# Fitting an antibody to a Barnesiella RNA-binding protein

The surface this antibody Fv covers is mostly helical: a patch of leucines and other nonpolar side chains, flanked by arginines and acidic residues. It belongs to an RNA-binding protein from Barnesiella, and the sequence shown may be just one of its domains.

Target: MKKQDALSIGEIISQFIAENKLEQKLDETQVMRLWPRIAGETVNAYTQSMHVHNRTLYVQLSSAVLRNELMMLRNDLLRRFNDEFGHPVIDNIVFR

Starting antibody: VH: QITLKESGPTLVKPTQTLTLTCTVSGFQLTFLPDHWIRQPPGKALEWLGVIWADGTKSYNAAFMSRLTITKDNSKNQVVLTMNNMDPVDTATYYCARQGVLGDAILYWGQGTLVTVSS VL: DIQMTQSPSSLSASVGDRVTITCKASQDIDFYLAWYQQKPGKAPKLLIYDTKYRATGVPDRFSGSGYGTDFTFTISSLQPEDIATYFCQQYYSYPWTFGQGTKLEIK

In silico complex, binder last:
Amino acid sequence: MKKQDALSIGEIISQFIAENKLEQKLDETQVMRLWPRIAGETVNAYTQSMHVHNRTLYVQLSSAVLRNELMMLRNDLLRRFNDEFGHPVIDNIVFR
Amino acid sequence: QITLKESGPTLVKPTQTLTLTCTVSGFQLTFLPDHWIRQPPGKALEWLGVIWADGTKSYNAAFMSRLTITKDNSKNQVVLTMNNMDPVDTATYYCARQGVLGDAILYWGQGTLVTVSS
Amino acid sequence: DIQMTQSPSSLSASVGDRVTITCKASQDIDFYLAWYQQKPGKAPKLLIYDTKYRATGVPDRFSGSGYGTDFTFTISSLQPEDIATYFCQQYYSYPWTFGQGTKLEIK
């Protein structure tokens, strides 16, 4: 029997990984675009940068007092992100 | 616990200048914007203006020519100055501070009634 | 300026009733709407922000919904301590503006 007619398991796995990676990247982009709308004008004014990695949103802030307050509100923010998307999109937020 | 309290004169004559001081006590969230809002007797609340932590201001255009808002973070005070008072300016004046999440106003002073009459 | 119009201007209801108040904006304000409760001689108290999120310590019987120009505030089961005037307020653009209020009484 000829093996040339079958896709390797490695090729099938690689294809699924590429498709899932694209979907994750689209979700991550939308999370970062929503931050100013969810956080509001005041918090956004103190936001220096953000990125998503492994379903965690990282937010760099220019105010230590604001960072401490947002840490206490992390679960409220997570609920709001998931509510706006209609499905779970991030599992955690880290404020730096 | 943050607390805001307005102080200043309660009776002002027409054409005089009103100065109200909002003193903030308790936990200080000085990065949040502060607002002045008034309520004429039996009427809706009127927004007068906002001052941001960096001193940036926005005023309601209806009052802009006679309104000044300043803040002094070292004294935990926000000051409203309103020139050329008129009997229609009779109202309860509130200072207020935004909450951390969103931009809605969360912290309100008790208010002070200012009467403008001869 | 964005005008906020509430309905009804006054309302009488019994304890346990579901109460609904509406607020219309003269322009699209997205979700930037808050609801306040004000008792006589007192400052307003924030109940709902960004259309539907309860402020800390606000009981579950208070809720909000809507988008754009049409917004609804609901008390699912009226309690005696809910006697007050209720206001909507937009914070989409300056000047920030308030509804004229709805006076709620217990019959």

All structures and changes in binding described here are computed, and none is measured in the lab. Antibody residues are marked VH or VL, and unmarked residues belong to the target. Numbering runs sequentially along each chain, without a standard antibody scheme. Each step mutates the current lead, the best design so far, and is compared with it.

## 1. VH F31→L, VH V100→Y and VL Y94→H

VH F31 rests against Y46, V65 and L66, with a backbone hydrogen bond to Y46. VH V100 meets E69 and L73, while VL Y94 grazes E41. Would this variant bind better or worse than the starting design?

Prediction: Far worse. The antibody cannot be placed reliably on the target. Losing the VH F31 ring or crowding VH position 100 could be responsible, but the mutations cannot be judged separately.

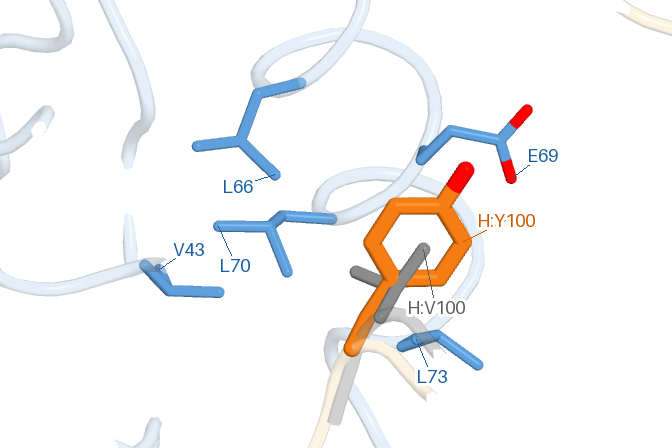
VH V100→Y near L66, E69, L70 and L73, with the old side chain gray, the new one orange and target residues blue. Throughout, dashed lines are the polar contacts of just the one model drawn; only those that persist from model to model count as bonds in the text.

## 2. VH L32→N

VH L32, in CDR-H1, only brushes T42. Would asparagine help or hurt the interaction?

Prediction: It hurts badly, leaving no dependable binding pose. So faint a contact does not explain the loss; perhaps the nonpolar leucine supports the shape of its own loop.

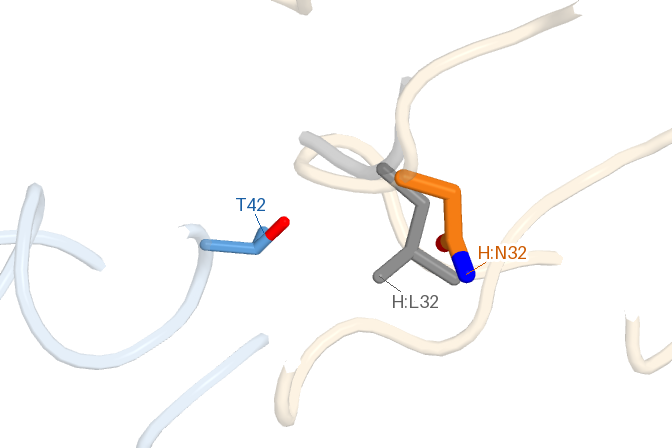
VH L32→N beside T42, with the variant laid onto the earlier design's pose.

## 3. VH P33→S, VH G102→A and VL Y53→N

VH P33 sits against T42, and VH G102 forms a backbone-to-backbone hydrogen bond with A39. VL Y53 lies along R80 and hydrogen-bonds to D83. How should this variant rank against the current lead?

Prediction: Far below it. The modelled complex is too uncertain to read. Every mutation alters a contact residue, so none can be singled out.

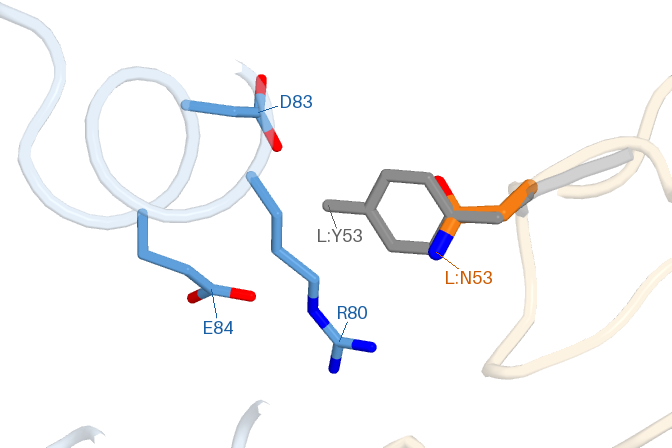
VL Y53→N near R80, D83 and E84, superimposed on the earlier pose.

## 4. VH Q98→T

VH Q98, in CDR-H3, hydrogen-bonds to T42. Does the shorter threonine cost anything in binding?

Prediction: No, it gains binding, and VH Q98→T is carried forward in the new lead. Threonine makes no lasting target contact, and VH D103 loses its bond to the T42 backbone. However, VH L101 now meets A39, VL Y32 rests on R37, and VL Y94 hydrogen-bonds to E41. The benefit seems indirect: a smaller residue may let the surrounding loops settle more favorably.

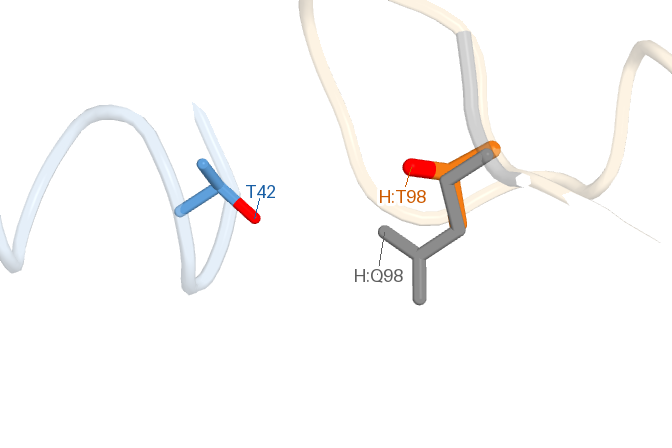
VH Q98→T beside T42.

## 5. VH P33→I

VH P33, in CDR-H1, touches T42. Would the isoleucine variant bind better or worse than the current lead?

Prediction: Far worse, with no reliable placement of the antibody. Isoleucine is also nonpolar, so proline's compact shape or its restraint on the backbone is probably what matters.

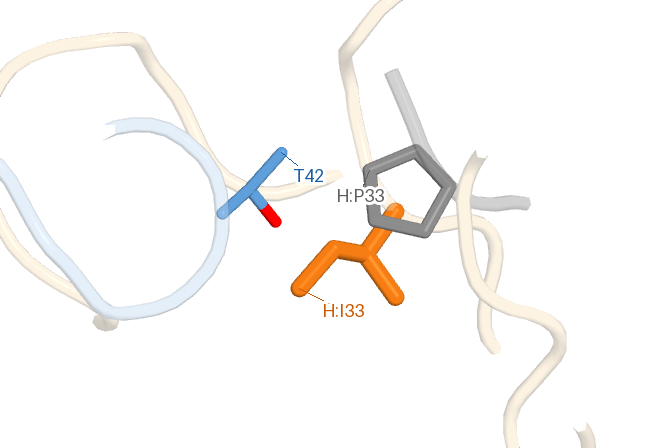
VH P33→I next to T42.

## 6. VH G102→I

VH G102, in CDR-H3, pairs its backbone with that of A39. Would adding a branched side chain help or hurt?

Prediction: It hurts. VH I102 holds no stable contact, and VL Y32 lets go of R37. New contacts from VH L101 to L73 and R80 do not compensate. Glycine, having no side chain, likely allows the close approach that the backbone bond needs.

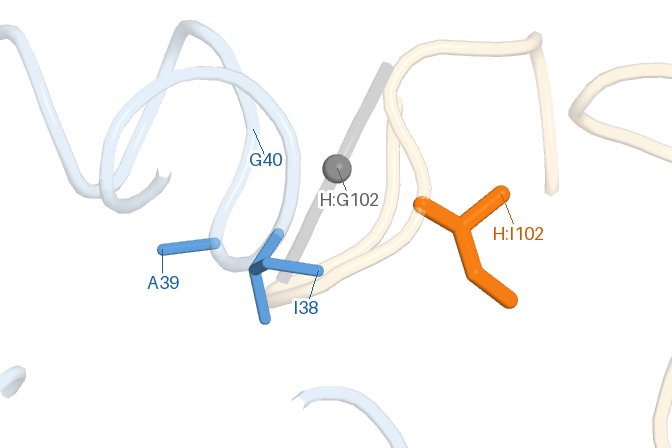
VH G102→I near I38, A39 and G40.

## 7. VL F31→I

VL F31, in CDR-L1, covers R37 and I38. Where should the isoleucine variant rank against the current lead?

Prediction: Below it. Isoleucine still touches R37 but no longer I38, and the hydrogen bond from VL Y32 to the R37 backbone disappears. A broad, flat ring probably spans this surface better than a short, branched side chain.

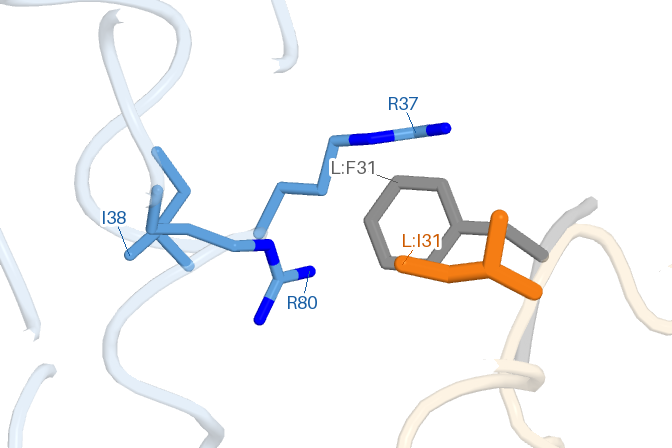
VL F31→I with R37, I38 and R80.

## 8. VL D50→E

VL D50, in CDR-L2, sits against R80 and forms a salt bridge with it. Does a longer side chain with the same charge cost anything?

Prediction: Yes, much binding is lost. Glutamate misses the salt bridge and only skims R37 and I38. VL Y49 picks up a hydrogen bond to R80, but VH V100 leaves E69 and VH L101 leaves A39. The charge apparently has to sit at aspartate's reach.

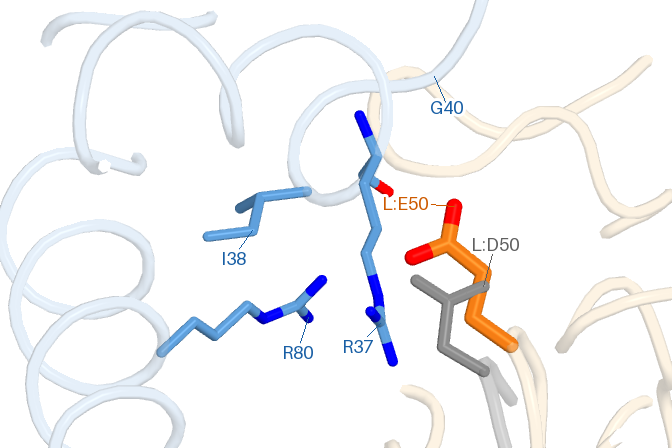
VL D50→E among R37, I38, G40 and R80.

## 9. VL Y53→Q

In the current lead, VL Y53 of CDR-L2 lies on R80 and hydrogen-bonds to D83 and E84. Would the glutamine variant bind better or worse?

Prediction: Worse. Glutamine makes only glancing contact with R79 and D83, and neighboring VL K52 loses its salt bridge to D83. Tyrosine likely suits this spot because its ring can lie against arginine while its hydroxyl reaches the acids.

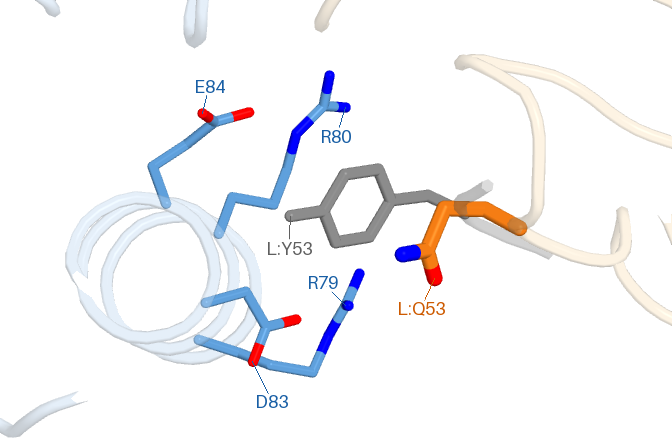
VL Y53→Q near R79, R80, D83 and E84.

## 10. VL F31→M

The VL F31 ring contacts R37 and I38. Would a flexible methionine help or hurt?

Prediction: It hurts. Like isoleucine, methionine retains R37 and gives up I38. VL Y32 also parts from R37, and VL Y53 loses its bond to E84. Both nonpolar replacements fall short, which suggests that the ring's shape matters beyond its hydrophobicity.

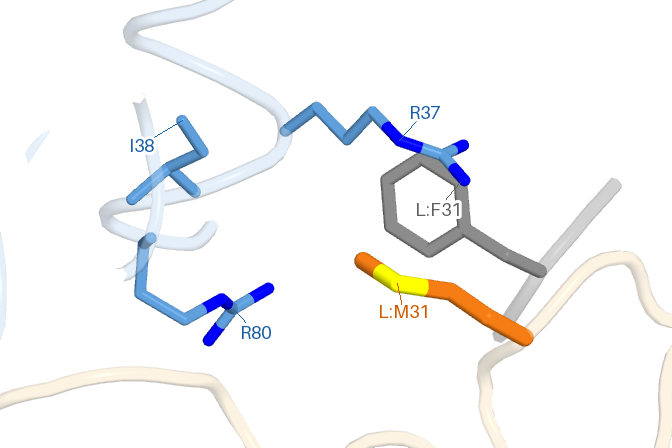
VL F31→M alongside R37, I38 and R80.

## 11. VH V100→R, VH D103→K and VL D50→L

VH V100 nestles against E69, L70 and L73. VH D103 touches G40 and E41 and hydrogen-bonds to the E41 backbone, close to that residue's like charge. VL D50 pairs with R80. How should this variant rank?

Prediction: Far below the current lead, and no trustworthy pose emerges. Lysine might seem a natural partner for E41, but it cannot accept a hydrogen bond as aspartate does. The variant also puts charge near leucines and removes the acid facing R80. Any of these could contribute.

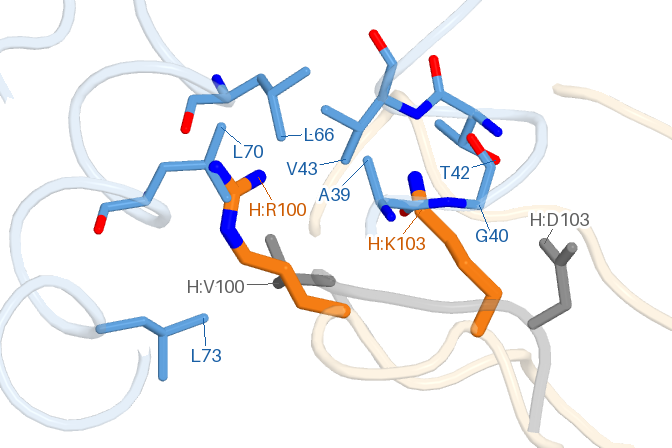
VH D103→K and VH V100→R near G40, T42, L70 and L73, laid onto the earlier pose.

## 12. VH F27→N, VH V100→W and VL K52→N

VH F27 just reaches E69, VH V100 contacts E69, L70 and L73, and VL K52 forms a salt bridge with D83. Do these mutations cost anything?

Prediction: Yes, the loss is large, and the binding pose becomes uncertain. Tryptophan may be too bulky for valine's place. That would fit steps 1 and 11, although VH position 100 changes only alongside other mutations.

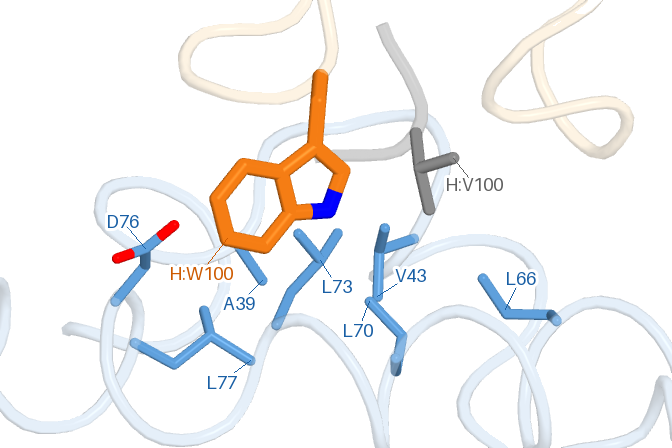
VH V100→W among V43, L66, L70, L73 and L77.

## 13. VL D50→T

VL D50 holds R80 through a salt bridge. Would a variant with small, neutral threonine bind better or worse than the current lead?

Prediction: Far worse. Threonine loses R80 and merely brushes R37, while VL Y32 releases R37 and VH L101 releases A39. Together with step 8, this suggests that the position needs both a negative charge and a short side chain.

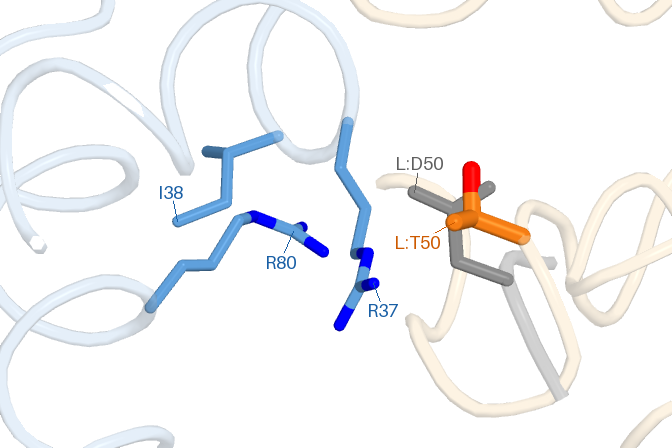
VL D50→T with R37, I38 and R80.

## 14. VH P33→R, VL Y53→W and VL Y94→E

VH P33 meets T42, and VL Y53 engages R80, D83 and E84. VL Y94, in CDR-L3, rests on E41 and hydrogen-bonds to it. Would these mutations help or hurt?

Prediction: They hurt greatly, and no convincing complex forms in the model. Losing the proline is a plausible cause, given step 5, but the new glutamate could also repel E41, and tryptophan lacks tyrosine's hydroxyl.

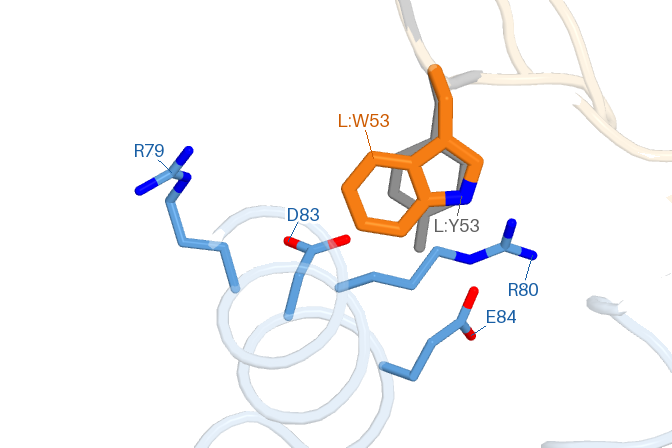
VL Y53→W near R79, R80, D83 and E84, superimposed on the earlier pose.

## 15. VH A53→P, VH T56→S and VH L101→I

In CDR-H2, VH A53 grazes Y46 and VH T56 has no consistent target contact. In CDR-H3, VH L101 touches A39 and L77. How should this variant rank against the current lead?

Prediction: Above it, and all three mutations are carried forward. VH I101 keeps A39 and L77 while adding L70 and L73, and VH F31 gains E69. VH P53 and VH S56 engage the target no more than their predecessors. Isoleucine's branching may fit the leucine patch better, but proline could also stiffen CDR-H2, so the credit stays with the set.

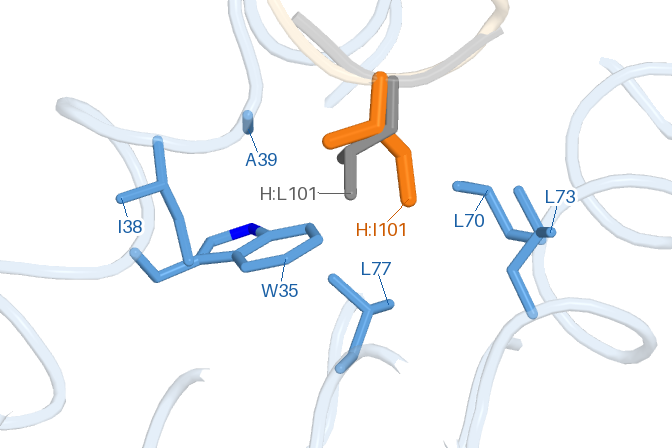
VH L101→I among A39, L70, L73 and L77.

## 16. VH I101→M, VL D30→W and VL Y94→H

VH I101 lies against A39, L70, L73 and L77. VL D30 forms a salt bridge with R37, and VL Y94 touches and hydrogen-bonds to E41. Does this combination cost anything?

Prediction: Yes, a great deal, and the antibody's position is left unresolved. Removing the acid beside R37, loosening the nonpolar fit or shortening the reach to E41 might each contribute. VL Y94→H also appears in step 1, but is never tested alone.

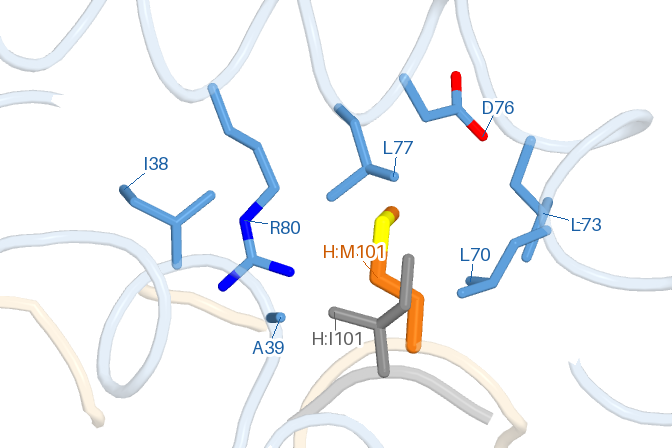
VH I101→M near A39, L70, L73 and L77.

## 17. VH W52→K

VH W52, in CDR-H2, lies across E41 and T42. Would the lysine variant bind better or worse than the current lead?

Prediction: Worse. Lysine forms a salt bridge with E41, but the ring's packing is gone. VH I101 also loses A39 and L73, and VL Y94 no longer rests on E41. The charge pair probably cannot replace a broad surface that helps seat the neighboring loops.

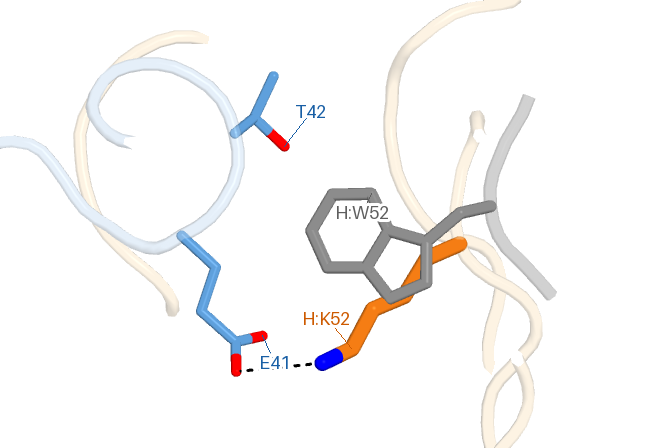
VH W52→K beside E41 and T42.

## The best design and what the target favors

The overall best is the lead from step 15, carrying VH A53→P, VH T56→S, VH Q98→T and VH L101→I. It is predicted to bind far better than the starting antibody, and its interface is modelled with confidence.

Final antibody: VH: QITLKESGPTLVKPTQTLTLTCTVSGFQLTFLPDHWIRQPPGKALEWLGVIWPDGSKSYNAAFMSRLTITKDNSKNQVVLTMNNMDPVDTATYYCARTGVIGDAILYWGQGTLVTVSS VL: DIQMTQSPSSLSASVGDRVTITCKASQDIDFYLAWYQQKPGKAPKLLIYDTKYRATGVPDRFSGSGYGTDFTFTISSLQPEDIATYFCQQYYSYPWTFGQGTKLEIK

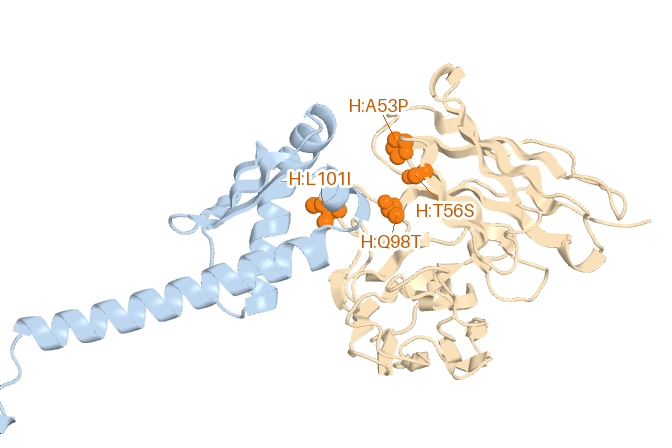
The whole final complex, with the target pale blue, the antibody pale orange and side chains that differ from the start as orange spheres.

The predictions favor compact, branched nonpolar residues at VH 100 and VH 101, against the patch formed by L70, L73 and L77. Beside them, they favor glycine at VH 102 for backbone pairing with A39. The best design also keeps VH D103 bonded to the E41 backbone. At VH 98, threonine is preferred to glutamine even though it gives up a direct hydrogen bond.

Around this center, the predictions favor aromatic rings: VH W52 over E41 and T42, VL F31 over R37 and I38, and VL Y53 along R80. That arginine is best met by aspartate at VL 50. VH F31, VL D30, VL Y32 and VL Y94 also line the modelled interface, although no step isolates their contributions.

The computed results argue against trading the tested rings for nonaromatic side chains, lengthening or neutralizing VL D50, adding bulk at VH 102, or disturbing VH L32 and VH P33, which probably shape their loop. Large residues at VH 100 also look unfavorable, on weaker evidence.